Side-chain requirements for a nanobody against a tyrosine-rich helical surface

A surface rich in tyrosine poses a mixed chemical problem, since its rings invite nonpolar packing while its hydroxyl groups need water or hydrogen-bond partners. The site considered here, on a glycosyl transferase family 28 C-terminal domain-containing protein from unclassified Bacteroidota, is largely helical and combines such tyrosines with hydrophobic side chains, a glutamate and a lysine. The binder is a nanobody of 113 residues. All structures and binding outcomes are computed predictions, not measurements.

The target sequence is: MDIYRNVAVISGLEPHRTILQERLLKLFARKAEKSLIVEGKPADTVRHRQIYGVDVVSHLDDTDLAFVLQNADNIYCRSGYSTLMDLYALGINRATLIPTPGQTEQEYLAEYFANKGFEVMKQWEV

The starting nanobody is: QVQLVESGGGLVQPGRSLRLSCAASGYAVSEIIMAWYRQAPGKQRELVASITPPGFINYADSVKGRFTISRDNGKNTVYLQMNSLKPEDTAVYYCNVGFTPYWGQGTQVTVSS

Predicted starting complex, target first:
């Protein structure tokens, strides 16, 4: 796996998965460093493409995902319980959490972790 | 100082039920994320269930519909009701303050015919 300074790991249901991806793609396209978006779309094979100089992959296995997250400077992800468990298990204590609009648990967890070193952005602020 | 004491484990036959208790001191269980984990021999510790202060609950897929997490704020205690137990539920069950290294000593659950 390449090292990416900016990494987004997207999860959850449509349409908000796609909305967040499009906003992060615009954000990452303006950065000089290599950027990766993991779409959260598992399939039999990994699909990889590049859009405006940003690498976009359908999904990663656990080993590759751990590698890209542990080498990233900036991580963007949802604030779901399982996502936060994954970050904790990897020893990752910094990320930008973007709760899914209207998902009250994700909104709660984002605020819970904001006092513990995480950044929080509403989806429309991305 | 936080202390977590699990109880209620035992040896039971498949299909039976057990209720685990986690008595907490040092923190109010109504104000922190509380979780149950389990660890079978040779396996990594895995989440079983969690409950947040406002009452959001998460379950592992393998236990959904069979296990229920709850709490009694007056007793400062969290429970795990385990119904329809299966041999693969055999493990040491730990209470945990979620996303922290604070663990109880665990209580053994063995499901065997």
């Amino acid at each position: 796996m390449d090292i990416y300074r900016n990494v987004a790991v997207i999860s959850g249901l449509e349409p908000h998965r796609t909305i967040l991806q499009e906003r992060l793609l615009k954000l990452f396209a303006r950065k000089a460093e290599k950027s990766l978006i993991v779409e959260g779309k598992p399939a039999d094979t990994v699909r990889h493409r590049q859009i405006y100089g940003v690498d976009v992959v359908s999904h990663l296995d656990d080993t590759d995902l751990a590698f890209v997250l542990q080498n990233a400077d900036n991580i963007y992800c949802r604030s779901g319980y399982s996502t936060l468990m994954d970050l904790y298990a990897l020893g990752i204590n910094r990320a930008t959490l973007i709760p899914t609009p209207g998902q009250t648990e994700q909104e709660y967890l984002a605020e819970y972790f904001a006092n513990k070193g995480f950044e929080v952005m509403k989806q429309w602020e991305v | 100082q936080v202390q977590l004491v699990e109880s209620g484990g035992g040896l039971v036959q498949p299909g039976r039920s057990l209720r685990l208790s986690c008595a907490a001191s040092g923190y109010a269980v109504s104000e922190i994320i509380m979780a149950w984990y389990r660890q079978a021999p040779g396996k990594q510790r895995e989440l079983v269930a969690s409950i947040t202060p406002p009452g959001f609950i998460n379950y592992a897929d393998s236990v959904k519909g069979r296990f229920t997490i709850s709490r009694d704020n007056g007793k400062n205690t969290v429970y795990l009701q385990m119904n329809s137990l299966k041999p693969e539920d055999t493990a040491v069950y730990y209470c945990n303050v979620g996303f922290t290294p604070y663990w109880g000593q665990g209580t053994q659950v063995t499901v065997s015919s």

Numbering is sequential along each chain and follows no antibody scheme. Each step modifies the working design, meaning the best design found up to that point.

The first replacement, Thr52Leu in CDR2, is predicted to be favorable for binding. Threonine rests against the target's Tyr108, whereas leucine also reaches Tyr81, Glu105 and Leu109. The larger nonpolar side chain probably fills this space better, although the binder's Phe56 loses contact with Tyr108. Leu52 is carried forward.

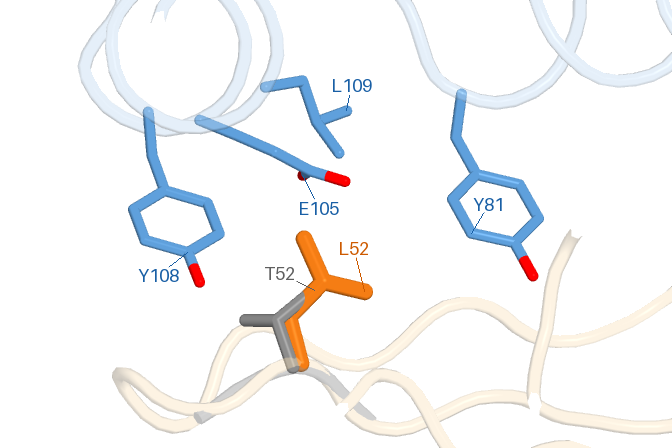
Thr52Leu is shown with the old side chain in gray, the new in orange, and target residues Tyr81, Glu105, Tyr108 and Leu109 in blue. In every panel, a dashed line is a polar contact in that particular model; only those that persist from model to model count as bonds in the text.

According to the prediction, the Pro53Gln variant binds far worse than the working design. This CDR2 proline lies against the target's Tyr108, and with glutamine the nanobody cannot be placed reliably. Proline restricts the backbone, so it may shape the loop as well as cover the ring.

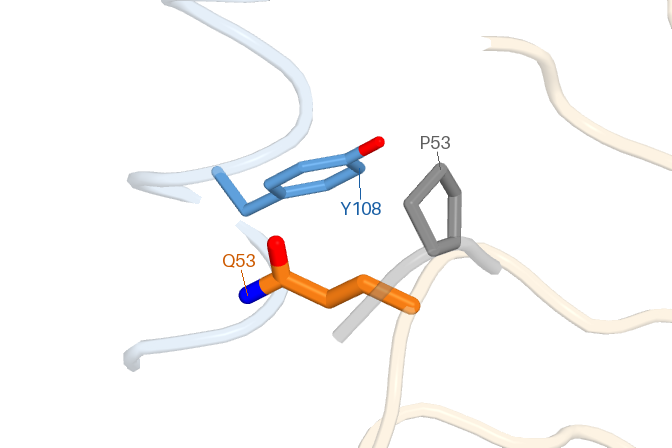
Pro53Gln is shown beside target Tyr108.

The variant combining Leu52Pro, Pro53Asn and Phe56His loses much of its predicted affinity. The original CDR2 residues cover the target's Tyr81 and its helix from Thr104 to Leu109. No dependable complex emerges, so lost nonpolar surface cannot be distinguished from altered loop shape.

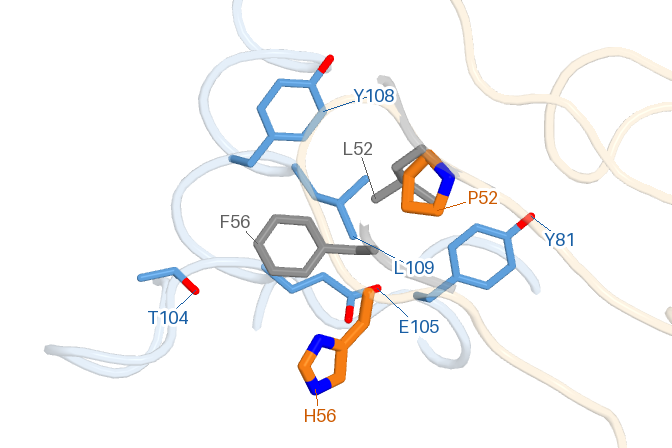
Leu52Pro and Phe56His are overlaid on the earlier pose, near target Tyr81, Thr104, Glu105, Tyr108 and Leu109.

In the mutant carrying Ile32Leu and Gly98Asp, modelled binding is diminished. Either residue at CDR1 position 32 only grazes the target's Tyr112. In CDR3, where glycine has no stable contact, Asp98 packs against and hydrogen-bonds to Tyr112 and forms a salt bridge with target Lys116. The binder's Ile33 gains target Phe113, but its Thr100 loses a backbone hydrogen bond to target Tyr88. These contacts do not readily explain the decline, and the pair is set aside.

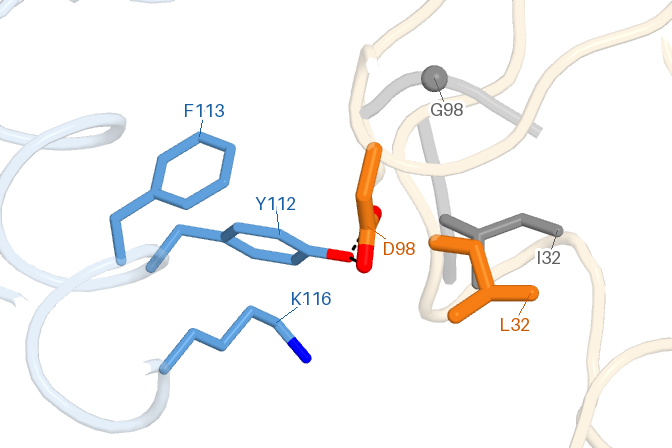
Gly98Asp and Ile32Leu are shown with target Tyr112, Phe113 and Lys116.

Following Pro54Lys and Phe56Tyr, the nanobody is expected to bind far less tightly. In the working design's CDR2, Pro54 meets the target's Tyr108, and Phe56 covers Thr104 and Glu105. The variant has no trustworthy bound arrangement. Lysine may loosen the loop, but the two effects are not separated.

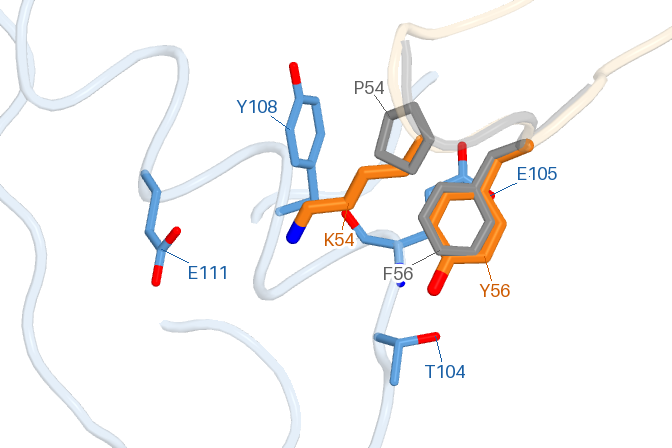
Phe56Tyr and Pro54Lys are overlaid on the earlier pose, near target Thr104, Glu105, Tyr108 and Glu111.

Asn58His with Gly98Asp is predicted to enhance affinity relative to the working design. Histidine in CDR2 keeps asparagine's packing against target Tyr81 and hydrogen bond to Glu105, while Asp98 again engages Tyr112 and Lys116. The binder's Ile33 gains a backbone hydrogen bond to Tyr112 and contact with Phe113, although Leu52 leaves Tyr108 and Thr100 releases Tyr88. The histidine ring may fit Tyr81 better, but its contribution is not isolated. Both replacements are retained.

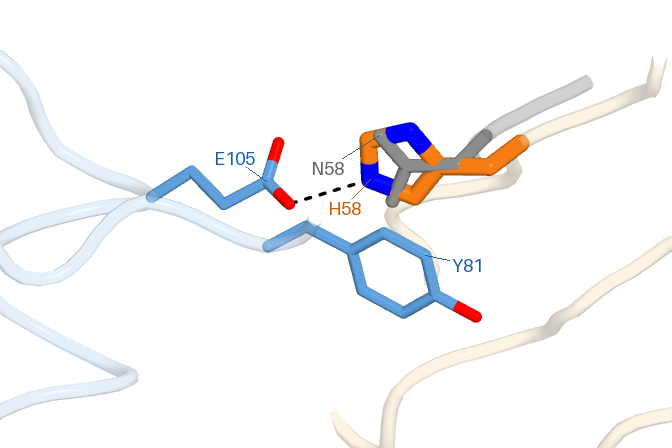
Asn58His is shown with target Tyr81 and Glu105.

Ala28Thr with Pro101Ala is computed to be roughly neutral for binding. These CDR1 and CDR3 positions make no lasting contact with the target before or after replacement, and the working design stays unchanged.

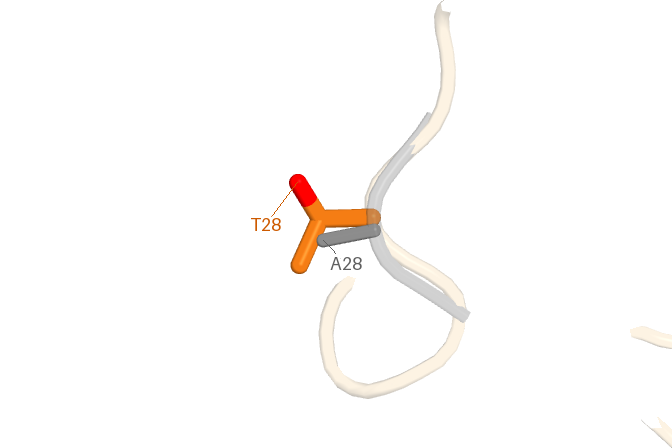
Ala28Thr is shown with no target residue near enough to draw.

By prediction, the Pro54Gly variant binds far worse than the working design. Glycine scarcely reaches the target's Tyr108, and the return of the binder's Phe56 to that ring does not compensate. This step isolates Pro54, whose value plausibly lies in both packing and rigidity.

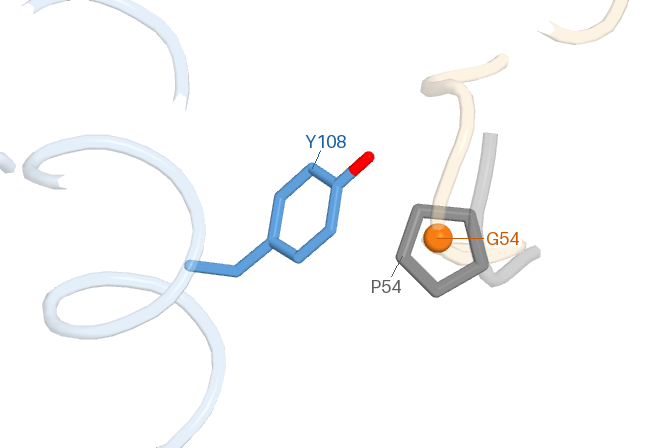
Pro54Gly is shown beside target Tyr108.

The Ile33Tyr variant suffers a large loss of predicted affinity. Tyrosine at this CDR1 position keeps the backbone hydrogen bond to target Tyr112, but trades packing against Tyr112 and Phe113 for packing and a hydrogen bond at Tyr81. Despite gains elsewhere at target Tyr108 and Lys116, the binder's Leu52 loses Tyr81 and Glu105, and its Leu47 loses Met85. The bulky ring appears to displace its neighbors.

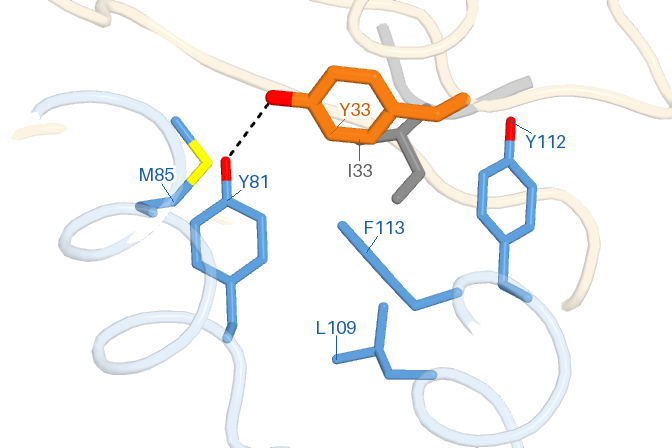
Ile33Tyr is shown among target Tyr81, Met85, Leu109, Tyr112 and Phe113.

In the mutant bearing Ile32Leu, Thr100Asn and Pro101Ala, modelled binding is enhanced. Binder residue 32 still only brushes target Tyr112, and neither CDR3 position holds a steady contact before or after. The framework residue Tyr37 now meets the target's Met85, which suggests an indirect adjustment that cannot be assigned to any one replacement. All three join the working design.

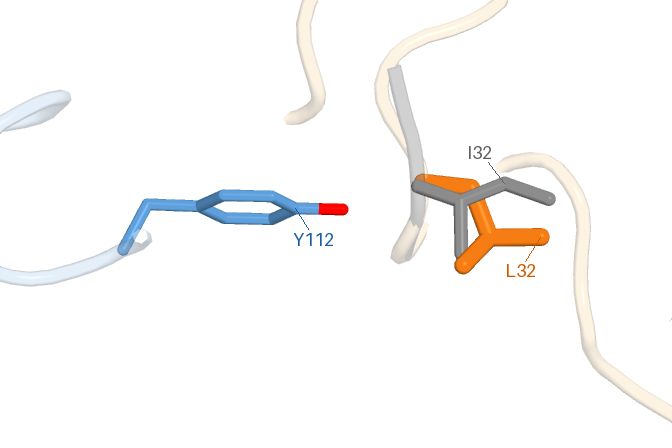
Ile32Leu is shown beside target Tyr112.

After Leu52Arg and Pro53Ala, the nanobody is expected to bind much less tightly. Leu52 ordinarily sits among target Tyr81, Glu105 and Leu109, with Pro53 against Tyr108, and the variant finds no convincing placement. Burying a charge and relaxing the loop are both possible causes.

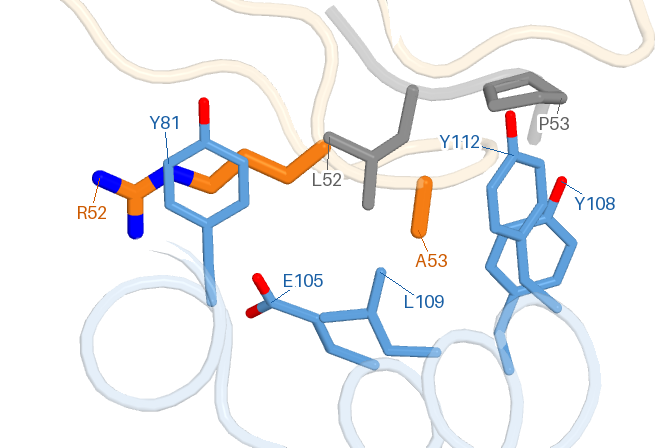
Leu52Arg and Pro53Ala are shown with target Tyr81, Glu105, Tyr108, Leu109 and Tyr112.

Compared with the working design, Ile33Thr is predicted to reduce affinity sharply. Threonine keeps neither the packing against target Tyr112 and Phe113 nor the backbone hydrogen bond, and the binder's Leu47, Ser50 and Asp98 also lose packing. Since threonine branches as isoleucine does, its smaller size and polar hydroxyl are the likely liabilities.

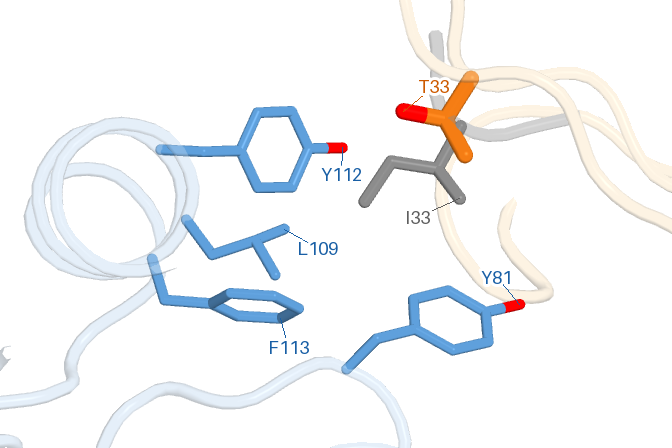
Ile33Thr is shown with target Tyr81, Leu109, Tyr112 and Phe113.

Ile33Val with Phe56Leu is computed to be strongly unfavorable for binding. Valine holds the target's Tyr112 but not Phe113, while Leu56 holds Glu105 but not Thr104, and the binder's Leu52 slips from Glu105. Both replacements remain hydrophobic, so reach seems to matter at one or both positions.

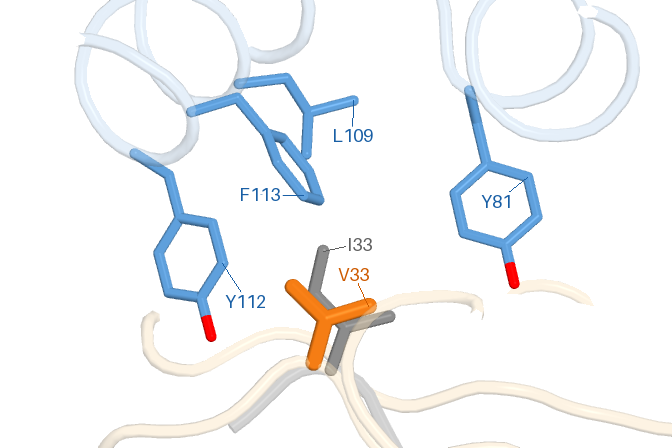
Ile33Val is shown with target Tyr81, Leu109, Tyr112 and Phe113.

According to the prediction, the variant with Ala35Gly, Leu52Gln and His58Gly binds worse than the working design. Gln52 hydrogen-bonds to target Glu105 and still touches Leu109, but leaves Tyr81. Gly58 gives up histidine's contacts, and Gly35 in CDR1 loses a marginal one with Tyr81. The binder's Ser50 also loses a hydrogen bond to that tyrosine, and its Tyr37 leaves Met85. Poorer enclosure of Tyr81 may contribute, even though Ile33 now touches it.

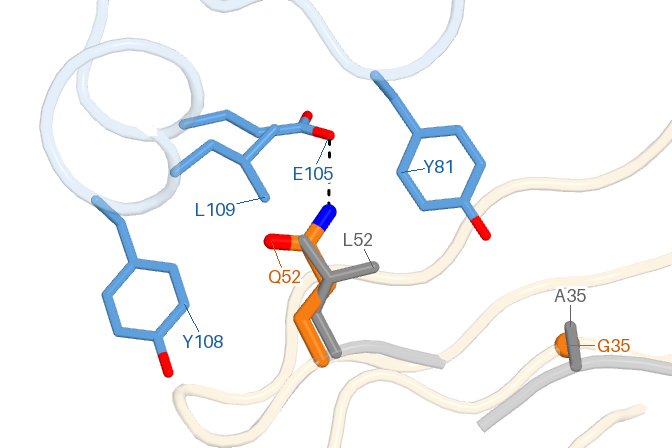
Leu52Gln and Ala35Gly are shown with target Tyr81, Glu105, Tyr108 and Leu109.

The variant carrying Leu32Ile, Leu52Thr and His58Arg loses predicted affinity. Arg58 stays against target Tyr81 and forms a salt bridge with Glu105, while binder residue 32 remains peripheral. Thr52 merely skims target Tyr108 and Leu109. In line with the first step, the loss of leucine's packing may outweigh any benefit from the charge pair.

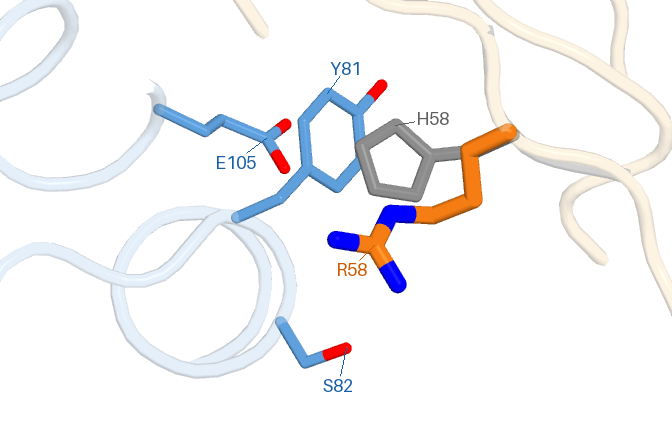
His58Arg is shown with target Tyr81, Ser82 and Glu105.

In the mutant with Leu32Tyr and Ile33Leu, modelled binding is diminished. Tyr32 hardly meets the target's Tyr112, and Leu33 preserves isoleucine's contacts while adding target Tyr81. Apart from the binder's Tyr37 parting from Met85, the contacts offer little explanation.

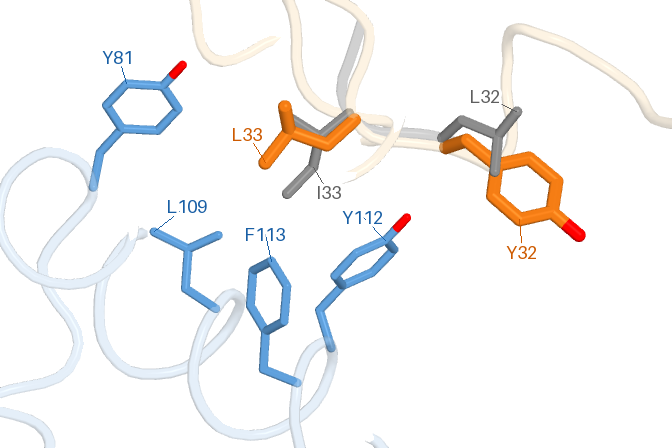
Ile33Leu and Leu32Tyr are shown with target Tyr81, Leu109, Tyr112 and Phe113.

Following Ile33Ala, Pro53Ser and Phe99Glu, the nanobody is expected to bind far less tightly. Phe99 in CDR3 normally occupies a patch formed by target Tyr81, Leu84, Met85, Tyr88 and Phe113, where a carboxylate would probably be costly to bury. However, the side chains that cover target Tyr112 and Tyr108 shrink at the same time, and no reliable complex remains to interpret.

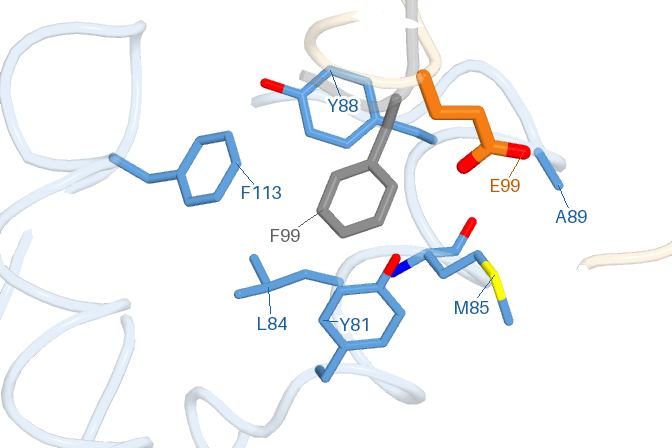
Phe99Glu is overlaid on the earlier pose, among target Tyr81, Leu84, Met85, Tyr88, Ala89 and Phe113.

The best design overall therefore carries Ile32Leu, Thr52Leu, Asn58His, Gly98Asp, Thr100Asn and Pro101Ala. It is predicted to bind far better than the starting nanobody, with a confidently modelled interface.

Its sequence is: QVQLVESGGGLVQPGRSLRLSCAASGYAVSELIMAWYRQAPGKQRELVASILPPGFIHYADSVKGRFTISRDNGKNTVYLQMNSLKPEDTAVYYCNVDFNAYWGQGTQVTVSS

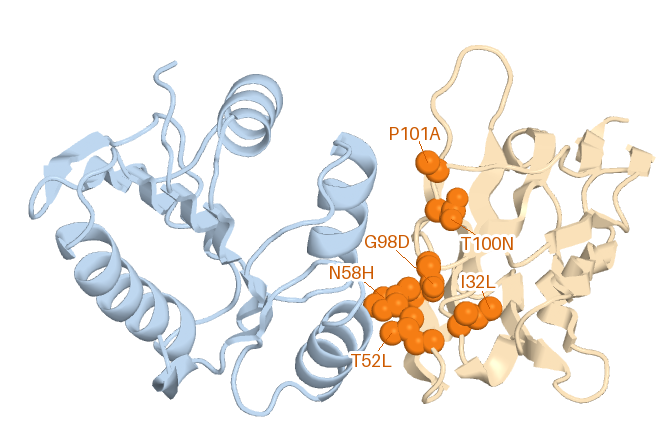
The final complex is shown with the target in pale blue, the binder in pale orange, and side chains that differ from the start as orange spheres.

The predictions favor a binder that covers this site with closely fitted nonpolar side chains. Its Phe99 occupies the patch around target Leu84 and Met85, supported by framework Tyr37 and Leu47. Its Ile33 lies against Tyr112 and Phe113, and its Leu52 spans Tyr81, Glu105 and Leu109. Prolines at binder positions 53 and 54 meet target Tyr108, while the aromatic Phe56 covers Thor104 and Glu105. Polar partners complete the interface, with binder Ser50 bonding to Tyr81, His58 to Glu105, and Asp98 to Tyr112 and Lys116, although the aspartate's entry accompanies an improvement only alongside His58.

The predictions disfavor replacing either CDR2 proline, or placing a bulky aromatic or small polar residue at position 33. On the weaker evidence of combined replacements, they also disfavor charge at positions 52 and 99 and substitutes for Phe56. A new hydrogen bond or salt bridge does not by itself ensure better predicted binding, and is best sought where the nonpolar packing stays intact.